The chosen site on the Rap1a immunity protein domain-containing protein from Massilia posed a problem of mixed chemistry. A tyrosine and a few aliphatic side chains lay among acidic and other polar groups, which are costly to strip of water unless a binder supplies partners for them. All structures and binding changes described here were computational predictions, unconfirmed by measurement.

Target sequence: MTPCAWIGIAACLPLWAQASIPYVYPFNAMSGQEVVEHRLKEPKTQLDYINREKVEAYLNGIKDGAHGREWCLARPVLPDELNLAVVRRLKATRKPAELKENAAPLVLAELRRRFPCPKPGKKKR

Starting minibinder sequence: QDVVSMSIDQVIEKVREQAKNPELAQRIQRAGMRTLGNSPEARETRRKAEKAKSAQEAANALIDYAKKNGKKHLLRRLYVVGQL

Predicted starting complex, target first:
Amino acid sequence: MTPCAWIGIAACLPLWAQASIPYVYPFNAMSGQEVVEHRLKEPKTQLDYINREKVEAYLNGIKDGAHGREWCLARPVLPDELNLAVVRRLKATRKPAELKENAAPLVLAELRRRFPCPKPGKKKR
Amino acid sequence: QDVVSMSIDQVIEKVREQAKNPELAQRIQRAGMRTLGNSPEARETRRKAEKAKSAQEAANALIDYAKKNGKKHLLRRLYVVGQL
């Protein structure tokens, strides 16, 4: 039986050297460009449909986690229609360099801009 | 088999078969409900799906709507959701 402590410790450290990029934020974060591309592409392959579903779920998670705190919608809207509207806005207004960044802050900024949460003295609708 | 290589009739058949599984039916009906919009046909389909007595019945209402209205991309989406 090999000394498990030495093999285990060495395996942990060489694992990072062997496994290229560690699975930590911000690495592997979905970029604005990926969100725009996958959501707006007309699907031509099964992978295109899968990538669209992944982006829809990703966007829905962002919206669900922040609603009521970061952005506030007063009336029902279909989730995937809102995703499309946000993504179209990002494509139309963001520079390519901005789109290379983490998509989540870009999406939240657009939601806050369009659907701000009420504040004291702010007229509700 | 890639979903785009199947005929739409084959896609419909496969999605209906998926809908027999309650977990897949739930995924299918939820995906369809997210995309229905507000046409008279879509509103009627939403009402049917909301009143459905099972996930399969709701999923079949969405499949029927998509077939009747020529929604090929929706049918392919419903198939893919059932594969995940």
């Amino acid at each position: 039986m090999t000394p498990c402590a030495w093999i285990g410790i060495a395996a942990c450290l060489p694992l990072w050297a062997q496994a290229s990029i560690p699975y930590v934020y911000p690495f592997n974060a979905m970029s604005g460009q990926e969100v725009v591309e996958h959501r707006l592409k007309e699907p031509k392959t099964q992978l295109d449909y899968i990538n669209r579903e992944k982006v829809e779920a990703y966007l829905n998670g962002i919206k669900d986690g922040a609603h009521g705190r970061e952005w506030c919608l007063a009336r029902p809207v279909l989730p995937d229609e809102l995703n499309l509207a946000v993504v179209r806005r990002l494509k139309a207004t963001r520079k390519p360099a901005e789109l290379k960044e983490n998509a989540a802050p870009l999406v939240l900024a657009e939601l806050r801009r369009r659907f701000p949460c009420p504040k004291p003295g702010k007229k509700k609708r | 088999q890639d979903v785009v290589s199947m005929s739409i009739d084959q896609v419909i058949e496969k999605v209906r078969e998926q809908a027999k599984n309650p977990e897949l039916a739930q995924r299918i009906q939820r995906a369809g409900m997210r995309t229905l919009g507000n046409s008279p046909e879509a509103r009627e389909t939403r009402r049917k799906a909301e009143k459905a007595k099972s996930a399969q019945e709701a999923a079949n209402a969405l499949i029927d709507y998509a077939k009747k209205n020529g929604k090929k991309h929706l049918l392919r989406r419903l198939y893919v959701v059932g594969q995940l």

The 84-residue binder met target Q46 with its N-terminal loop, target D80 with helix 2, and target Y49, I50 and E53 with helix 5. Each candidate was made from, and compared with, the best design so far, called the reference.

## Candidate 1

Together, R34N and V80I were computed to be favorable. In helix 2, arginine had rested against target D80, whereas asparagine lay against target P79. In helix 5, isoleucine kept valine's contacts with target Y49 and I50 and, being larger, also reached Q46. Either mutation could have supplied the gain, and both were carried forward.

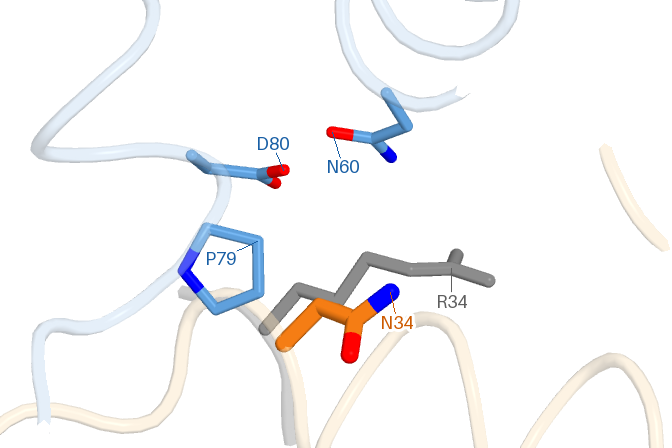
R34N near target N60, P79 and D80, with the old side chain gray, the new one orange and target residues blue. Throughout, dashed lines are the polar contacts of just the one model drawn; the discussion ignores those that don't recur across predictions.

## Candidate 2

With N34F and G37F, the design was far less likely to bind, by the model. Binder N34 had lain against target P79, and loop residue G37 had grazed target L78 and E81. No reliable placement emerged, perhaps because this polar edge had little room for aromatic rings.

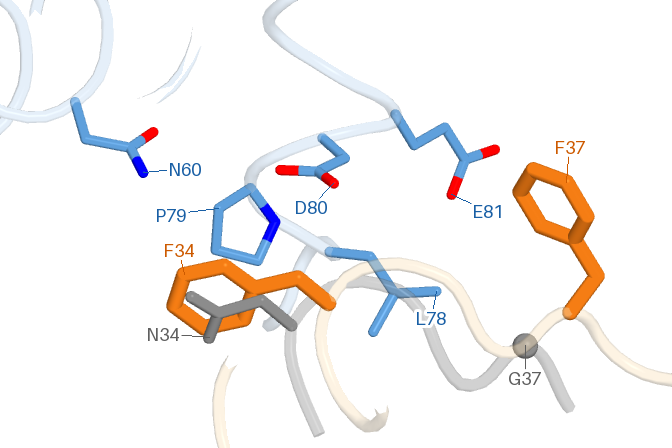
N34F and G37F beside target N60, L78, P79, D80 and E81.

## Candidate 3

Y79K was expected to give a much weaker binder. This helix 5 tyrosine had only brushed target Q46, too little to explain why the complex became uncertain. Its ring may have supported the binder's own fold.

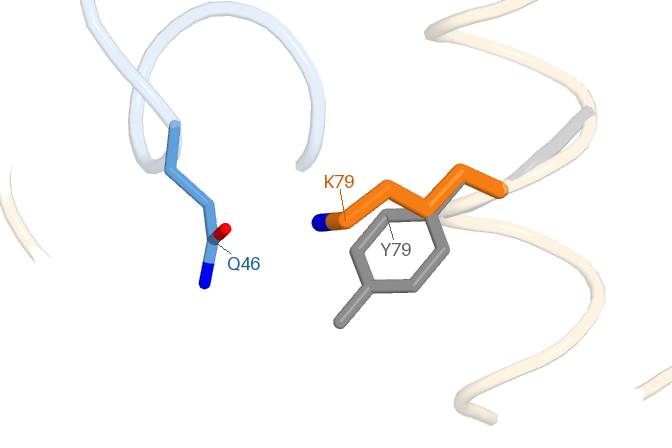
Y79K laid onto the reference pose, near target Q46.

## Candidate 4

The combination of Q1A, R76L and R77Y was computed to be strongly unfavorable. The binder's terminal Q1 had hardly met target Q46, but in helix 5, R76 had leaned on target Y49 and R77 had formed salt bridges with target E53 and D80. Losing that charge pairing was a plausible cause, although the mutations were not separated and their new contacts were uncertain.

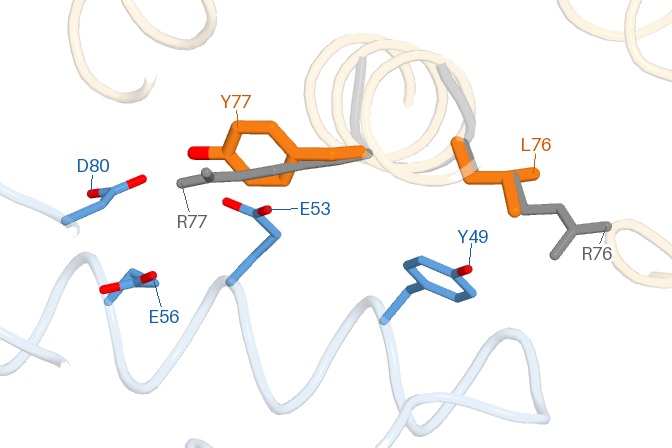
R77Y and R76L laid onto the reference pose, with target Y49, E53, E56 and D80.

## Candidate 5

R76Q alone made binding far less likely, by the model. Arginine had lain against target Y49, while glutamine could not be placed with confidence. A long cationic side chain suits an aromatic ring, and the shorter neutral amide probably could not substitute.

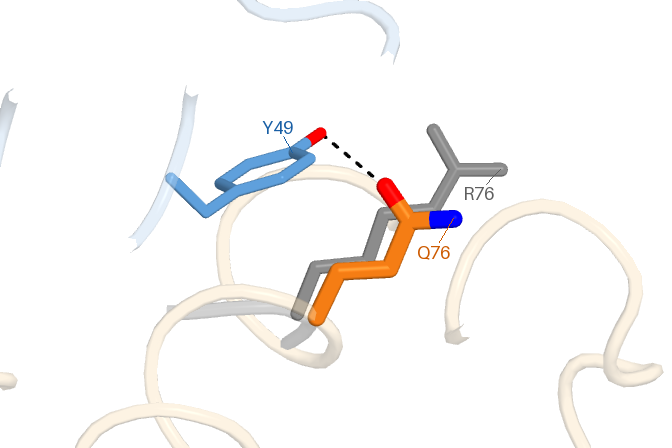
R76Q beside target Y49.

## Candidate 6

A much weaker binder was expected from V4Y. Valine in the N-terminal loop had fitted against target T45 and Y49. The candidate had no dependable binding geometry, suggesting that tyrosine was too bulky there.

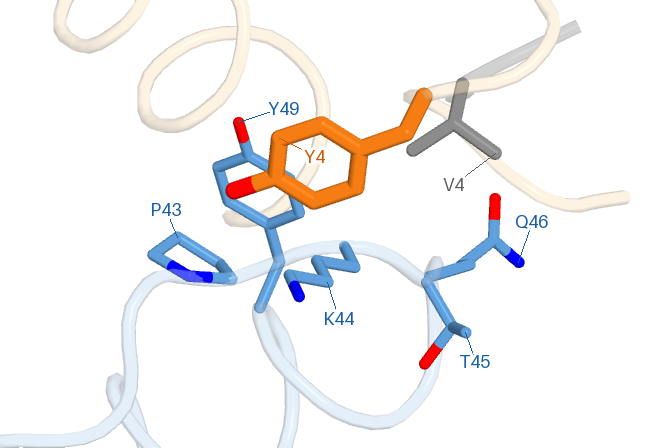
V4Y laid onto the reference pose, with target P43, K44, T45, Q46 and Y49.

## Candidate 7

D2N, R76D and Y79F were jointly computed to be highly unfavorable. Binder D2 and Y79 had only skimmed target Q46, whereas R76 had rested on target Y49. The new interface was unresolved, but replacing that arginine with a short acid near an acidic surface was a likely liability.

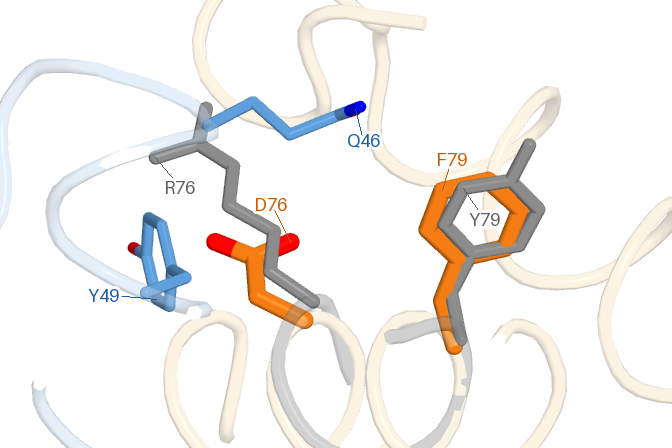
R76D and Y79F laid onto the reference pose, near target Q46 and Y49.

## Candidate 8

The candidate carrying D2R, M33R and L84K was much less likely to bind, by the model. The original side chains had made only glancing contacts: D2 with target Q46, M33 with target L78, and L84 with target I50 and E53. No trustworthy complex resulted. Added positive charge did not suffice despite the target's acidity, possibly because it displaced useful hydrophobic side chains.

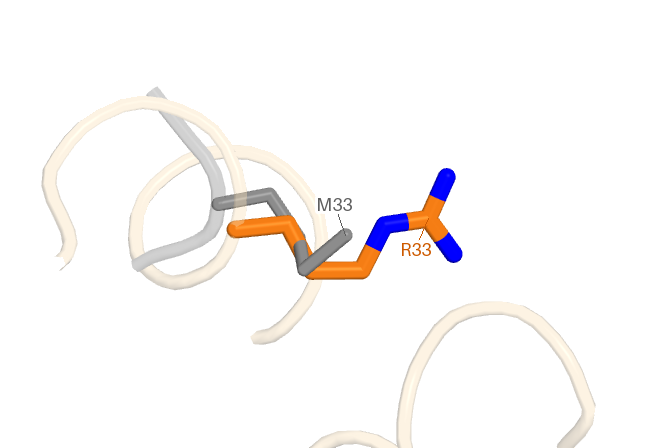
M33R laid onto the reference pose, with no target residue close enough to draw.

## Candidate 9

N34R, N60Q and I80V were expected to yield a weaker binder. This reversed the earlier mutations that had reached target P79 and Q46, and also altered binder N60 in helix 4, which had no stable target contact. The pose was uncertain, but the decline was consistent with undoing the earlier gain.

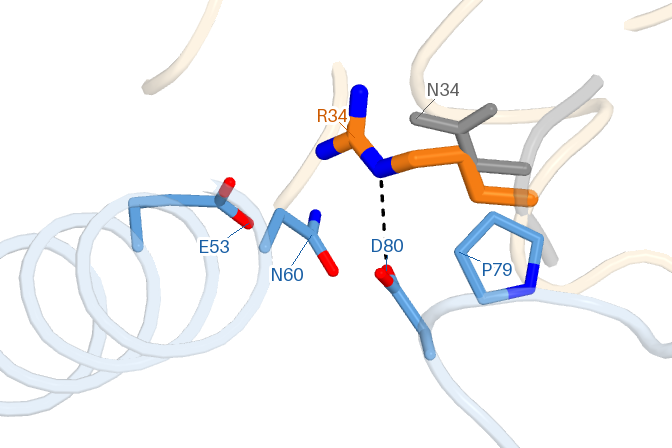
N34R among target E53, N60, P79 and D80.

## Candidate 10

D2I, L36V and V81K were computed to be very unfavorable as a set. Binder loop residues D2 and L36 had only grazed target Q46 and L78, respectively, while V81 in helix 5 had sat against target E53. Lysine might have paired with that acid, yet no credible pose appeared. A compact side chain may have fitted better.

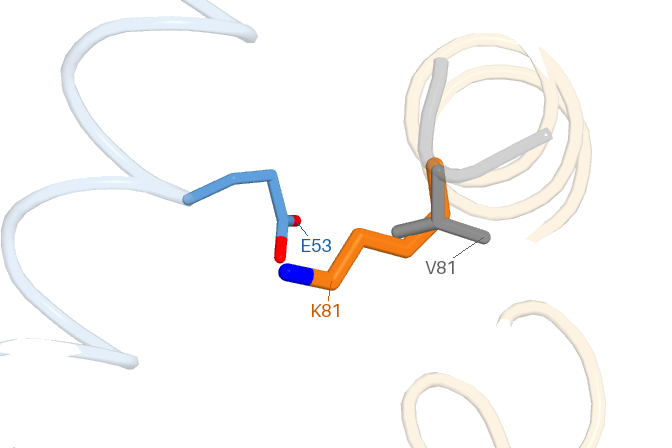
V81K beside target E53.

## Candidate 11

T35S made the design far more likely to bind, by the model, and entered the reference. Threonine in helix 2 had pressed against target D80, which serine only brushed. Removing the methyl group while keeping the hydroxyl may have relieved crowding. Consistent with this, the new reference had a backbone-to-backbone hydrogen bond between binder N34 and target D80.

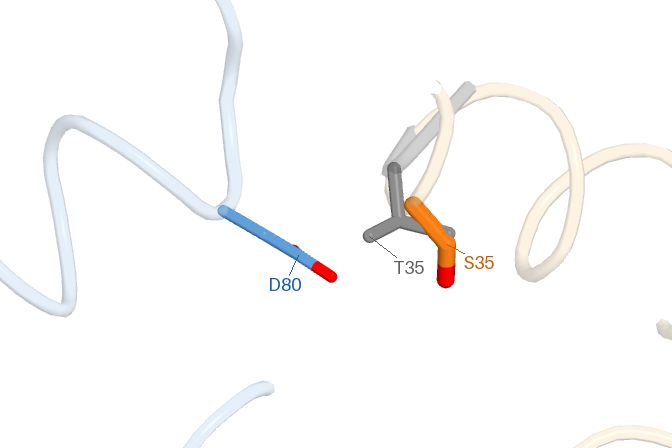
T35S beside target D80.

## Candidate 12

H73Q, R77Q and Y79V, all in helix 5, were expected to make a far weaker binder. H73 had hydrogen-bonded to target E42 and Y49 and rested against target P43 and Y49. Binder R77 had paired with target E53 and D80, while Y79 was marginal. The new arrangement was indeterminate. Glutamine offered neither ring nor charge, and either loss could have mattered.

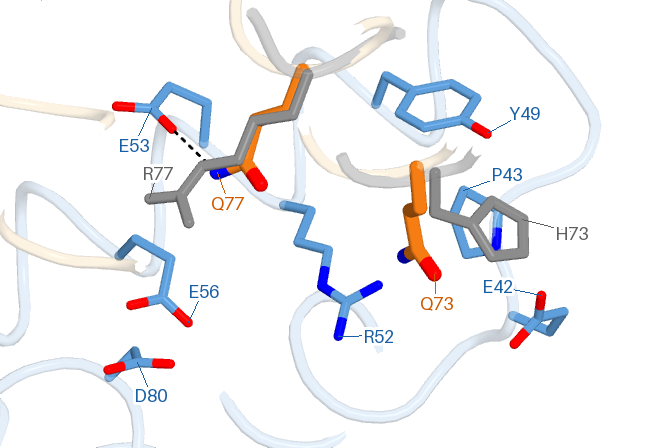
R77Q and H73Q with target E42, P43, Y49, R52, E53, E56 and D80.

## Candidate 13

V4N was computed to be strongly unfavorable. Valine's fit against target T45 and Y49 gave way to an ill-defined complex. Since both a small amide and the large tyrosine fared badly, the position appeared to need a side chain that was compact as well as nonpolar.

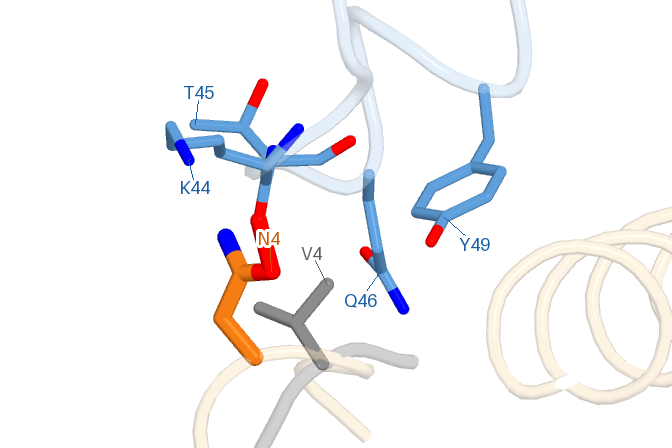
V4N near target K44, T45, Q46 and Y49.

## Candidate 14

After V4S, N34R and K72E, binding was much less likely, by the model. Binder V4 had contacted target T45 and Y49, N34 had engaged target P79 and the D80 backbone, and K72 had no lasting target partner. The candidate could not be positioned reliably. Losing valine might have sufficed, given the other results at that position.

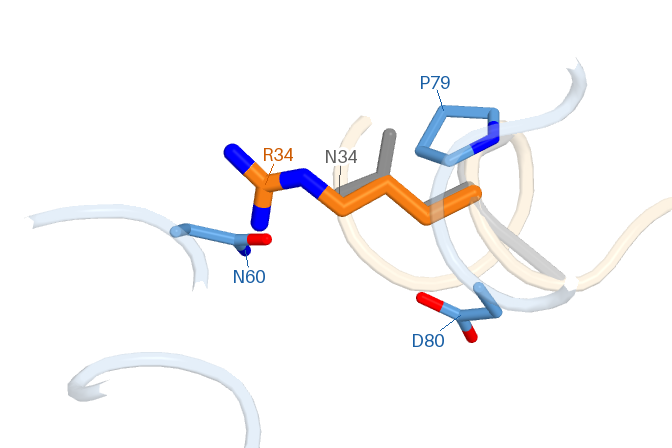
N34R laid onto the reference pose, with target N60, P79 and D80.

## Candidate 15

E23I, A31L and Q83M were expected to produce a stronger binder, and all were retained. None of the original residues had steadily touched the target. In helix 2, I23 remained out of contact and L31 grazed target E53, while M83 in helix 5 brushed target Q46.

Elsewhere, binder D2 settled against target Q46, and binder R77 gained contact with target Y49 while nearing the like-charged target R52. The larger nonpolar surface may have adjusted how the binder sat, but no single mutation could be credited.

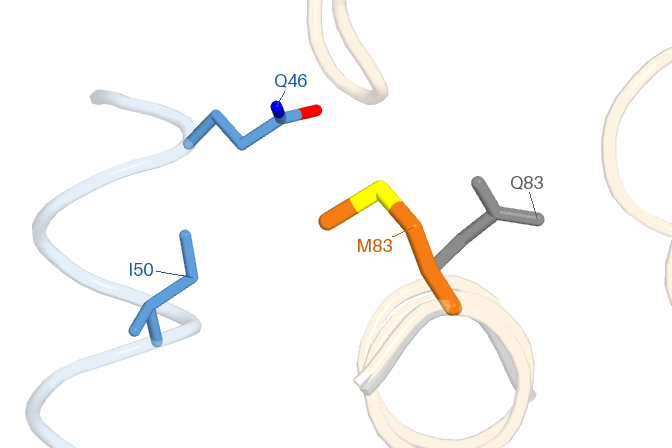
Q83M near target Q46 and I50.

## Candidate 16

S5E and Q56E were computed to be about neutral and were not kept. Neither binder position, in the N-terminal loop and helix 4 respectively, had a persistent target contact before or after, which probably explained why the added acids were tolerated.

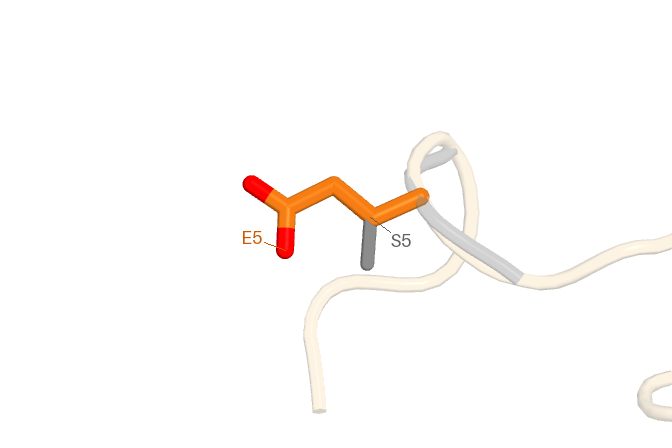
S5E, with no target residue near enough to draw.

## Candidate 17

With G32A, L74A and G82A, the candidate was less likely to bind, by the model. These positions in helices 2 and 5 made no steady target contact in either form, yet the backbone hydrogen bond between binder N34 and target D80 disappeared. Altered internal packing may have shifted helix 2.

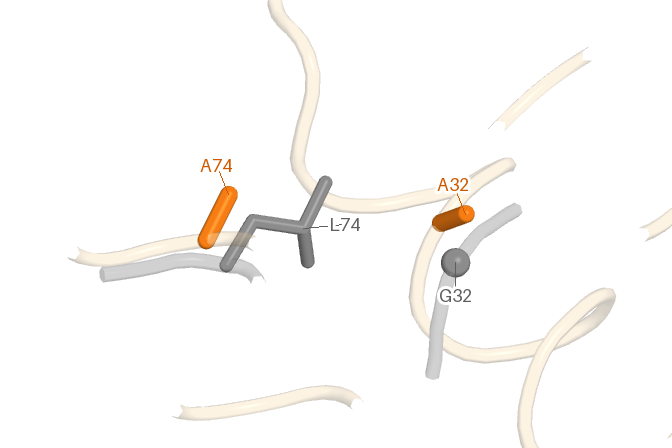
G32A and L74A, with no target residue within drawing range.

## Candidate 18

L36Y and R46Y were expected to give a much weaker binder. The binder's loop residue L36 and helix 3 residue R46 had both lightly touched target L78, and neither tyrosine held a target contact. Such small losses did not explain the size of the decline.

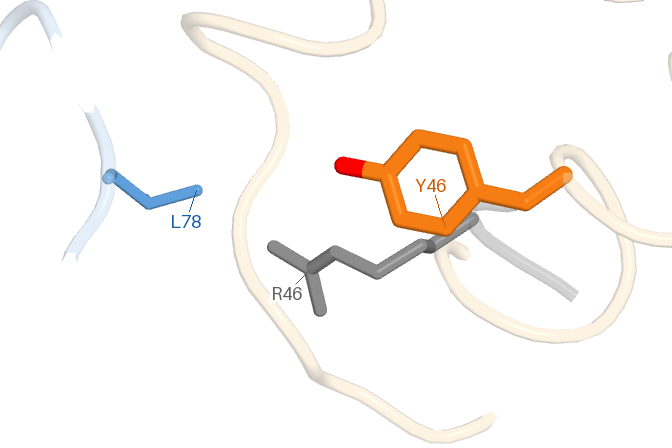
R46Y near target L78.

## The resulting design

Candidate 15 was the best overall. It carried E23I, A31L, R34N, T35S, V80I and Q83M, had a confidently predicted interface, and was expected to be a far stronger binder than the starting design.

Final sequence: QDVVSMSIDQVIEKVREQAKNPILAQRIQRLGMNSLGNSPEARETRRKAEKAKSAQEAANALIDYAKKNGKKHLLRRLYIVGML

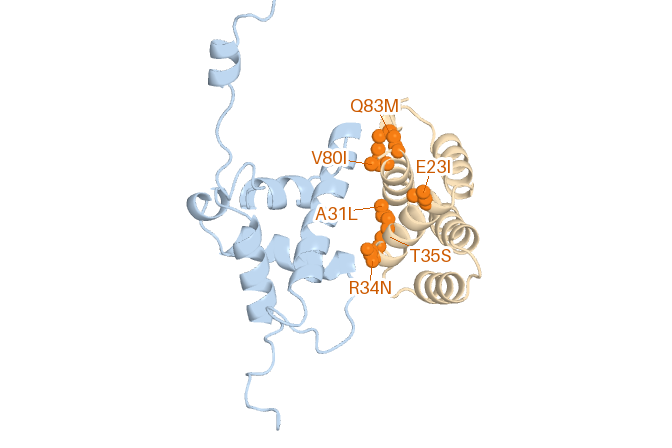
The final complex, with the target pale blue, the binder pale orange and side chains that differ from the start as orange spheres.

The predictions favored a binder that surrounded target Y49 and answered the nearby acids with a well-placed cation. On helix 5, H73 and R76 both lay against and hydrogen-bonded to that tyrosine, while R77 formed salt bridges with target E53, E56 and D80. Aliphatic I80 covered target Q46, Y49 and I50, and binder V81 met target E53. In the binder's N-terminal loop, D2 and V3 held target Q46, V3 through a backbone hydrogen bond, and position 4 preferred compact, nonpolar valine. On helix 2, the favored pairing was a small serine at 35 beside N34, whose backbone bonded to that of target D80.

The predictions argued against bulky or polar replacements for binder V4, glutamine at 76 and lysine at 79. Less directly, because the mutations came in groups, they also discouraged removing binder R77, adding aromatic rings near target L78 to E81, and scattering positive charge around the rim.